# Nanobody interface with a Roadblock/LAMTOR2 domain

The target was a Roadblock/LAMTOR2 domain-containing protein from Desulfobacterales.

Target sequence: MNSYAYPISKKNLKKIDQFFKDIQVSPEIIGSFLFHGKTGVLKNNMPDMLKESDLKVLGKTITNNYLIGCSQYPDINEMTLVIANKNMIAKMIDSNLTLIIVSKIFPLSKNILDKLEHLVSDNTGQNR

Starting nanobody, numbered sequentially rather than by an antibody scheme: EVQLVESGGGLVQAGGSLRLSCVASGITISNSLLAWYRQPPGNERDWVATILGGNASYADSVKGRFTVSRDNAKNTLYLQMNSLEPEDTATYYCWDFFYEIWGQGTLVTVSS

Co-folded model of the target and the binder:
Amino acid sequence: MNSYAYPISKKNLKKIDQFFKDIQVSPEIIGSFLFHGKTGVLKNNMPDMLKESDLKVLGKTITNNYLIGCSQYPDINEMTLVIANKNMIAKMIDSNLTLIIVSKIFPLSKNILDKLEHLVSDNTGQNR
Amino acid sequence: EVQLVESGGGLVQAGGSLRLSCVASGITISNSLLAWYRQPPGNERDWVATILGGNASYADSVKGRFTVSRDNAKNTLYLQMNSLEPEDTATYYCWDFFYEIWGQGTLVTVSS
């Protein structure tokens, strides 16, 4: 498997790294990762007990549910899975690239949402 | 009322095997992220293994000797421990990431 961030520019990957650092200071954020459907985990800011192979399972699960939803509602670009006390917010940057945030709260704070919307606008305009 | 209950611990000779069980109630384990931890006497809890879906991950110290699995029909998580060594002596706990709950623990003692 190719571990390079081949399907995304270095500039955009750096923006995602900065986004992960910016939101990590918020105590409600458990972690975040960037998942590509063919390459796997491109960036990982999750707790250490969750290894890359675990994150692939989470990413594949979210992607499969996205594809099922899109067969009926093709404009879906965000999903939230609420599992017990955890909220897994998945933002579809494109058909193969998903940004996943795990949070103790939903909805995310306005500060984080603003940063997320800015990040997604930049990426969706560049890498089709 | 979510509960995790471990069992199967005991005294075993070095080189021996044990299978630990963790029975869950109030949750469906097939949809959860479950882990085994162990706490050696006088030490902190150490991560042992994680299972999510069909995927399992292991600490280096137990890789190749321990196998985590689950039976969704019995809502039970297992830890098969082979080639046990005295340093595997610990209280073993199961843990659910999403509910943030621990079981009561089961003691494993490995004698040389």

No experiments stand behind these structures or binding outcomes; all are predictions.

## The binder's CDR loops

Once N55E was made in CDR2, the first candidate was predicted to grip the target more loosely than the starting design. The edit replaced a neutral amide with a longer, negatively charged side chain. Neither design could be placed reliably on the target, so no contact explained the loss.

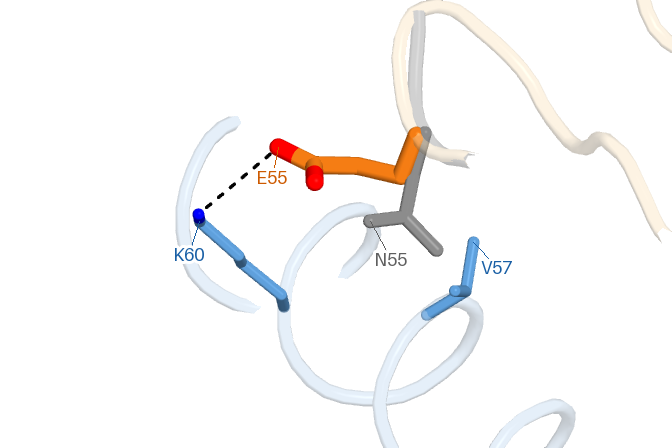
N55E near target Val57 and Lys60, with the old side chain in gray overlaid on the new pose, the new one in orange and target residues in blue. Each close-up shows one of several predicted models, with close polar atoms joined by dashes; some don't hold up in repeat predictions, and the text doesn't count them.

The candidate with L52I in CDR2 and F97P in CDR3 performed worse in prediction than the start. Isoleucine moved a branch closer to the backbone, while proline removed an aromatic ring and constrained the loop. With no dependable pose, the cause stayed open.

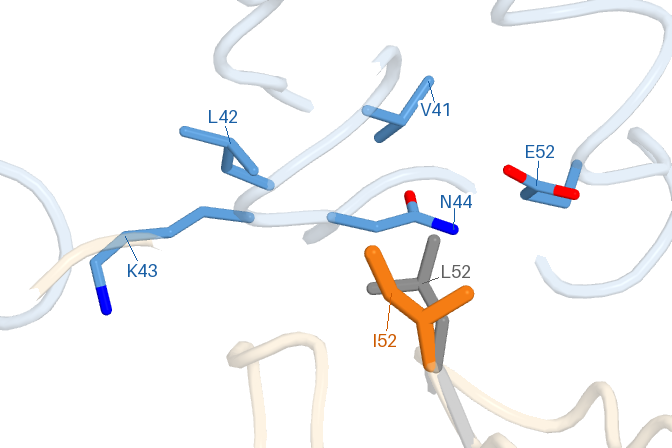
L52I overlaid on the new pose, near target Val41, Leu42, Lys43, Asn44 and Glu52.

Next came S57Y in CDR2 with F98S in CDR3, which hurt predicted binding. One loop gained an aromatic ring and the other lost one, but the binder's placement was too uncertain to say which mattered.

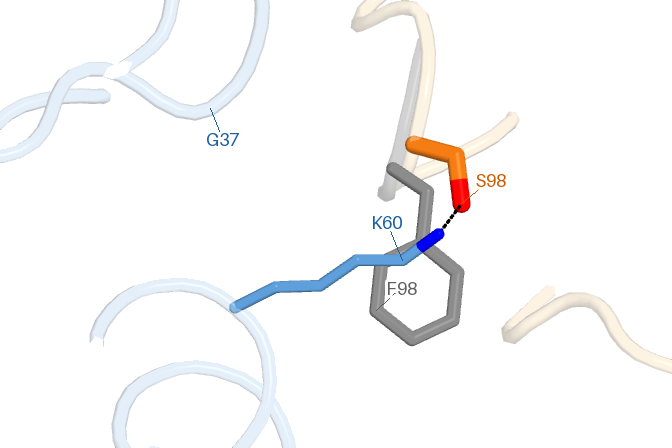
F98S overlaid on the new pose, near target Gly37 and Lys60.

Compared with the start, I29L in CDR1 was computed to be worse. It changed only the branching of a hydrophobic side chain, and there were no trustworthy contacts to interpret.

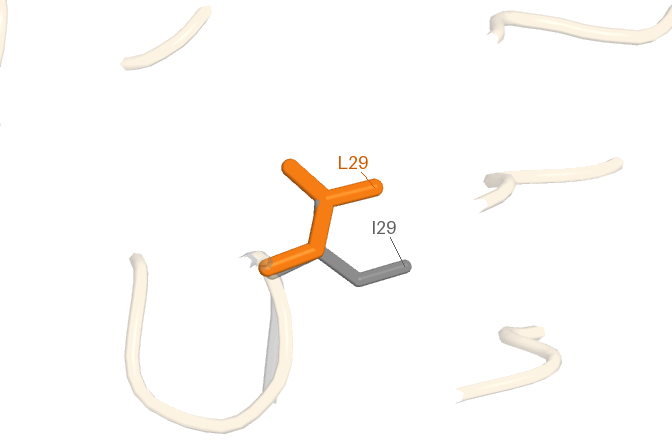
I29L overlaid on the new pose, with no target residue close enough to draw.

With N55Y in CDR2 and W95Y in CDR3, the modelled complex seemed more loosely bound. A small amide became a ring and a large ring became a smaller one, again without a reliable pose. The start remained the best design so far.

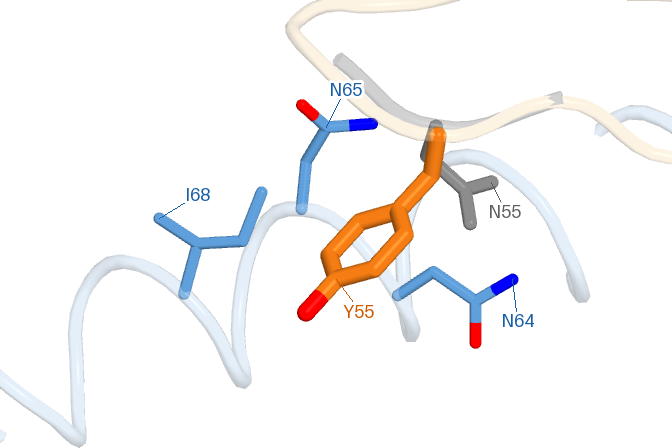
N55Y overlaid on the new pose, near target Asn64, Asn65 and Ile68.

The outcome of I29L with E100D in CDR3 was a gain in predicted binding, and both edits were carried forward. The binder now had a credible pose, in which its Leu29 made no lasting target contact and its Asp100 only grazed target Lys86. Since I29L alone had hurt, the shorter acid at position 100 probably drove the gain, by itself or together with Leu29. So faint a contact did not explain how.

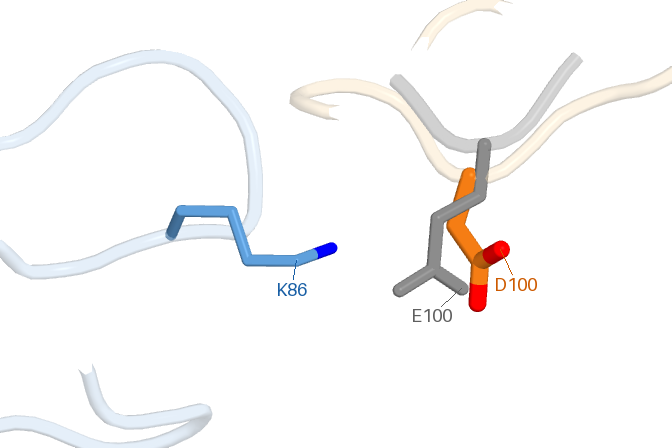
E100D beside target Lys86.

## CDR contacts across the target's helix, strands and loops

Once L52F and F98W were made, the binder was predicted to grip more tightly than the best design so far, and both edits were kept. In CDR2, Leu52 had rested against Val57 and Leu58 of the target helix, and Phe52 reached target Asp54 as well. In CDR3, Phe98 had lain against target strand residues Ile83, Lys86 and Met88. The larger Trp98 exchanged Met88 for Leu58, bridging strand and helix, and kept a hydrogen bond between its backbone and that of target Asn85.

Neighbouring contacts shifted too. Binder Asn55 lost hydrogen bonds to target Ser53 and Asp54 but gained one to the Ser53 backbone. Binder Ser57 lost its bond to target Asp54, and binder Phe97 gained contact with target Leu50. This candidate alone could not show which edit helped.

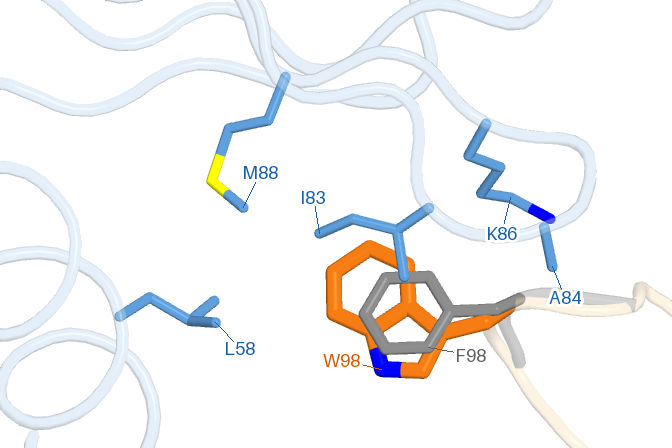
F98W among target Leu58, Ile83, Ala84, Lys86 and Met88.

The candidate with T50S and Y99E performed far worse in prediction than the best design so far. In CDR2, Thr50 had pressed against target loop residue Met49 and hydrogen-bonded to its backbone. In CDR3, Tyr99 had covered target Ala84, with a hydrogen bond from its own backbone to target Asn85. The binder no longer had a reliable pose, which could have reflected the missing methyl group, the exchange of a ring for a charge, or both.

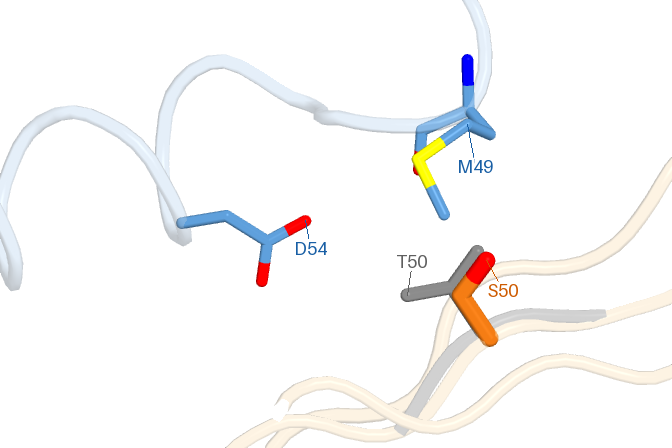
T50S overlaid on the earlier pose, near target Met49 and Asp54.

Next came L33Q with W98V, which badly hurt predicted binding. Leu33 in CDR1 had sat against target Met49 and Leu50, a hydrophobic pair likely to suit polar glutamine poorly. Valine at binder position 98 was probably too short to span target Leu58 and Ile83. Either edit could have unsettled the pose, and neither was kept.

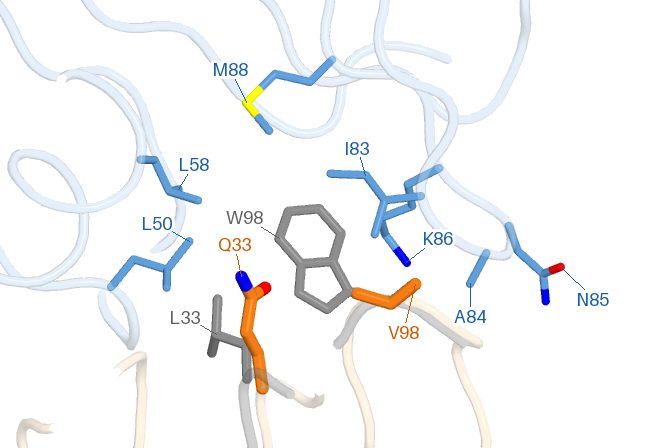
W98V and L33Q overlaid on the earlier pose, near target Leu50, Leu58, Ile83, Asn85 and Lys86.

Compared with the best design so far, W98I alone was computed to be far worse. Tryptophan's contacts with target Leu58, Ile83 and Lys86 gave way to an uncertain placement. Hydrophobicity was evidently not enough here: the site appeared to favor a broad, flat ring over a compact, branched side chain.

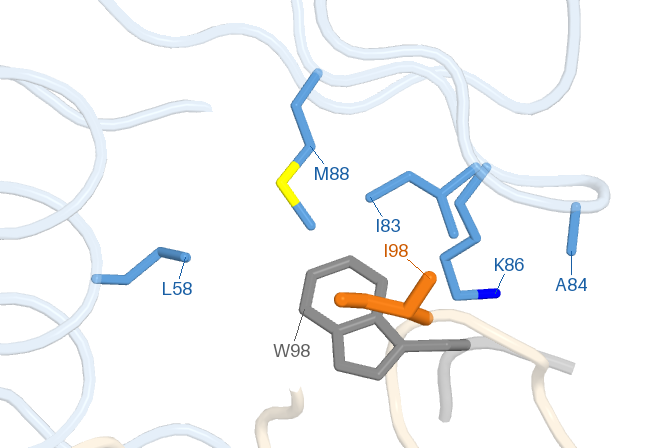
W98I among target Leu58, Ile83, Ala84, Lys86 and Met88.

With T50M and F97W, the modelled complex seemed much more loosely bound. Binder Phe97 had nestled among target Ile30, Leu50, Lys86 and Val102, with its backbone hydrogen-bonded to Lys86. Tryptophan may have been too large for that space, while methionine lacked the hydroxyl that binder Thr50 had offered the target's Met49 backbone. No dependable pose remained to separate these explanations.

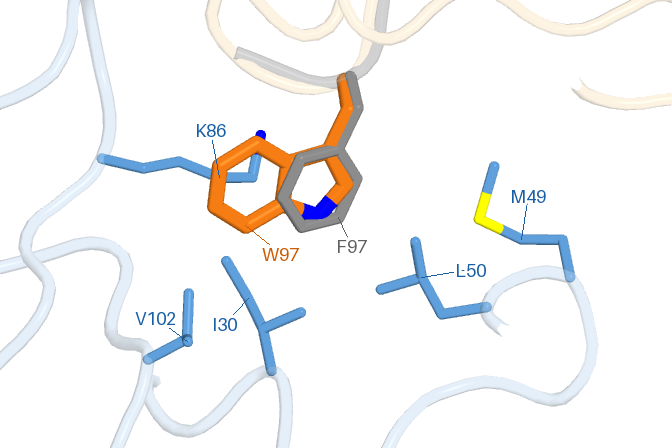
F97W overlaid on the earlier pose, among target Ile30, Met49, Leu50, Lys86 and Val102.

The outcome of S57Y with W98Q was a large loss of predicted binding. Binder Ser57 had only brushed target Met49, Lys51 and Asp54, and tyrosine may have crowded them. Glutamine put a flexible, polar group where binder Trp98 had covered a largely hydrophobic surface. The loss fit the W98I result, although the new contacts were uncertain and either edit could have contributed.

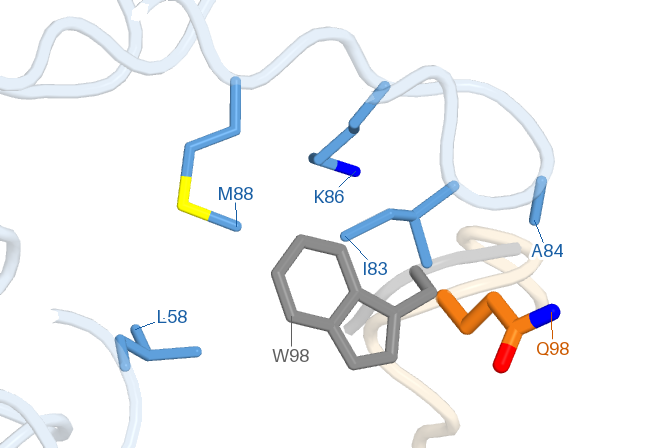
W98Q overlaid on the earlier pose, near target Leu58, Ile83, Ala84, Lys86 and Met88.

Once F52E and D100T were made, the binder was expected to grip far more loosely than the best design so far. In the previous pose, glutamate at position 52 would have put a negative charge beside target Asp54 and against hydrophobic Val57 and Leu58. Threonine removed the binder's charge near target Lys86. Both were plausible costs, but the candidate could not be placed well enough to tell.

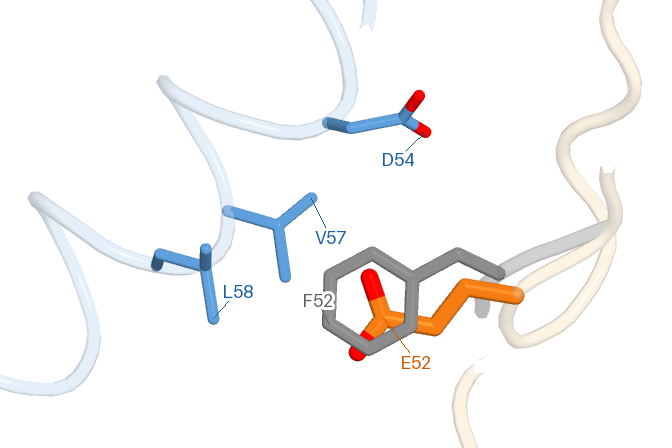
F52E overlaid on the earlier pose, beside target Asp54, Val57 and Leu58.

The D100G candidate performed far worse in prediction and lost its defined pose. Binder Asp100 had made only marginal contact with target Lys86, too little to explain so large an effect. Glycine may have loosened CDR3 or removed a longer-range attraction. Charge was unlikely to be the whole reason, because glutamate had also done worse than aspartate here.

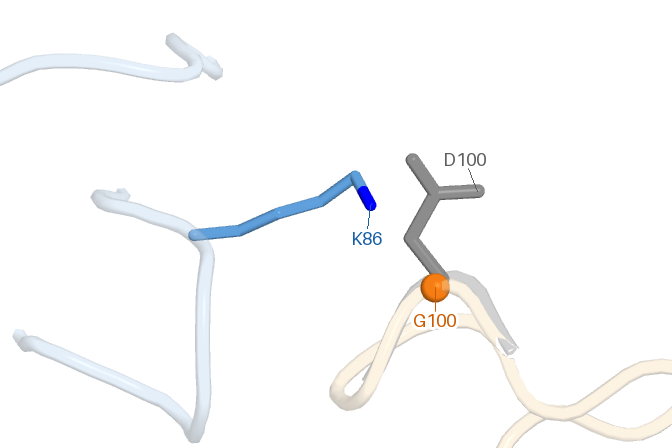
D100G overlaid on the earlier pose, beside target Lys86.

Next came F52H with F97P, which sharply hurt predicted binding and left the placement unresolved. Histidine offered the target's Val57 and Leu58 a more polar ring. Proline removed the ring that had sat among target Ile30, Leu50 and Val102, and it may have distorted the backbone bonded to target Lys86. The two effects could not be separated.

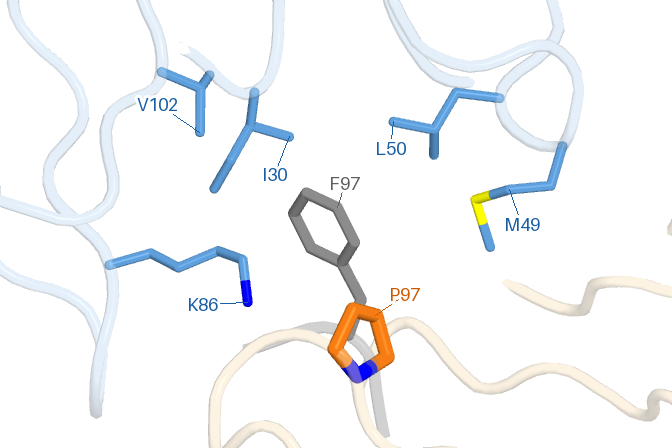
F97P overlaid on the earlier pose, among target Ile30, Met49, Leu50, Lys86 and Val102.

Compared with the best design so far, L33I with W98A was computed to be far worse. Alanine stripped away the ring that had met target Leu58, Ile83 and Lys86, and no reliable pose remained. That agreed with the other replacements of binder Trp98, though altered branching beside target Met49 and Leu50 might have added to the loss. The best design so far still carried I29L, L52F, F98W and E100D.

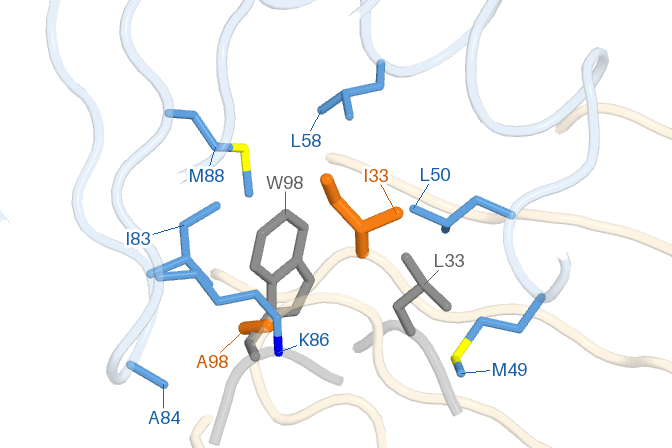
W98A and L33I near target Met49, Leu50, Leu58, Ile83 and Lys86.

## CDR2 at the target's Met49 loop and adjoining helix

With T50N, the modelled complex seemed more loosely bound, and the edit was dropped. Asparagine can form hydrogen bonds, but its amide has a different reach from threonine's hydroxyl and may have fit the backbone of target Met49 less well. Its own contacts could not be established.

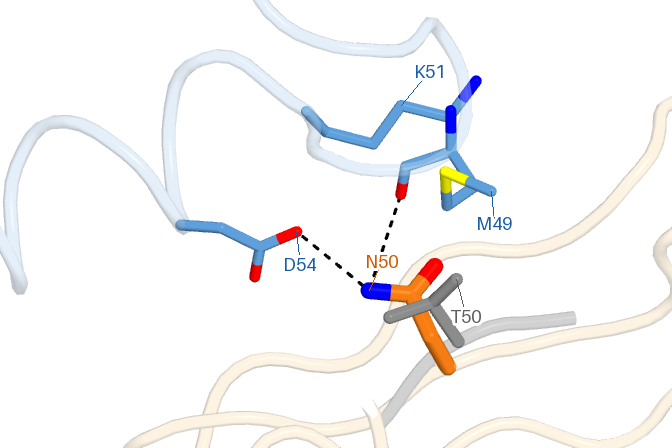
T50N near target Met49, Lys51 and Asp54.

The outcome of T50S alone was a large loss of predicted binding, with no dependable pose. Serine retained a hydroxyl, which suggested that threonine's methyl group mattered, perhaps by touching target Met49 or by orienting the hydroxyl toward its backbone. The contacts did not explain why asparagine had cost less. Because T50S sufficed for a large loss, its earlier pairing with Y99E said little about binder position 99.

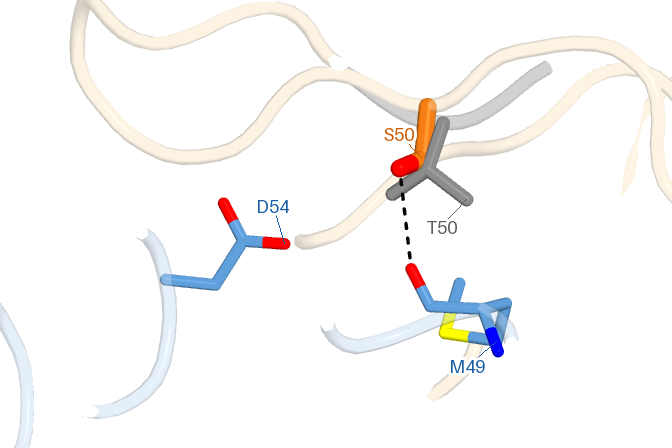
T50S near target Met49 and Asp54.

Once F52L was made, the binder was predicted to grip far more tightly than the best design so far, and this return to the starting residue was kept. Leu52 met the same target residues as Phe52 had: Asp54, Val57 and Leu58. Around it, binder Asn55 regained hydrogen bonds to target Ser53 and Asp54, and binder Ser57 regained its bond to Asp54. In exchange, Asn55 gave up its bond to the Ser53 backbone, and binder Leu33 lost contact with target Met49. The smaller leucine probably let CDR2 settle against the helix with its polar groups better aligned.

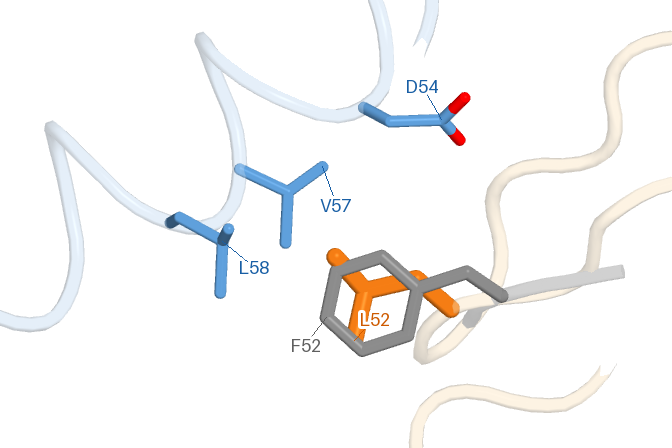
F52L beside target Asp54, Val57 and Leu58.

## The whole interface

The best design overall carried I29L, F98W and E100D. It was predicted to bind far better than the start, with moderate confidence in the modelled interface. It differed from the earlier candidate with I29L and E100D only by F98W, so tryptophan earned the credit for the gain first seen alongside L52F.

Final sequence: EVQLVESGGGLVQAGGSLRLSCVASGITLSNSLLAWYRQPPGNERDWVATILGGNASYADSVKGRFTVSRDNAKNTLYLQMNSLEPEDTATYYCWDFWYDIWGQGTLVTVSS

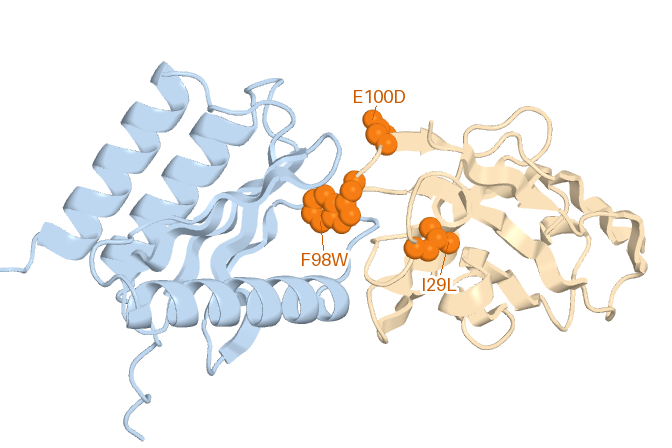
The final complex, with the target in pale blue, the binder in pale orange and the side chains changed by I29L, F98W and E100D as orange spheres.

Against the target's strands, the predictions favored an aromatic CDR3. Binder Phe97 sat among target Ile30, Leu50, Lys86 and Val102, binder Trp98 lay on target Ile83 and Lys86, and binder Tyr99 covered target Ala84. The backbone of this stretch hydrogen-bonded to target Asn85 and Lys86. Aspartate was preferred at binder position 100 despite making little contact.

Against the helix and the loop before it, the predictions favored a compact CDR2. Leu52 supplied hydrophobic contact with target Val57 and Leu58, while the small, polar Asn55 and Ser57 bonded to the target's Ser53 and Asp54 patch. Binder Thr50 bonded to the backbone of target Met49. The binder's Leu33, Trp95 and framework Trp47 together covered target Met49, Leu50 and Lys51, though none was edited alone.

The clearest things to avoid, according to the predictions, were a bulky phenylalanine at binder position 52, loss of the aromatic ring at 98, glycine at 100, and even conservative replacements of Thr50. Proline or tryptophan at 97 and polar residues at 33 or 52 also appeared only in candidates predicted to bind worse, but always alongside a second edit.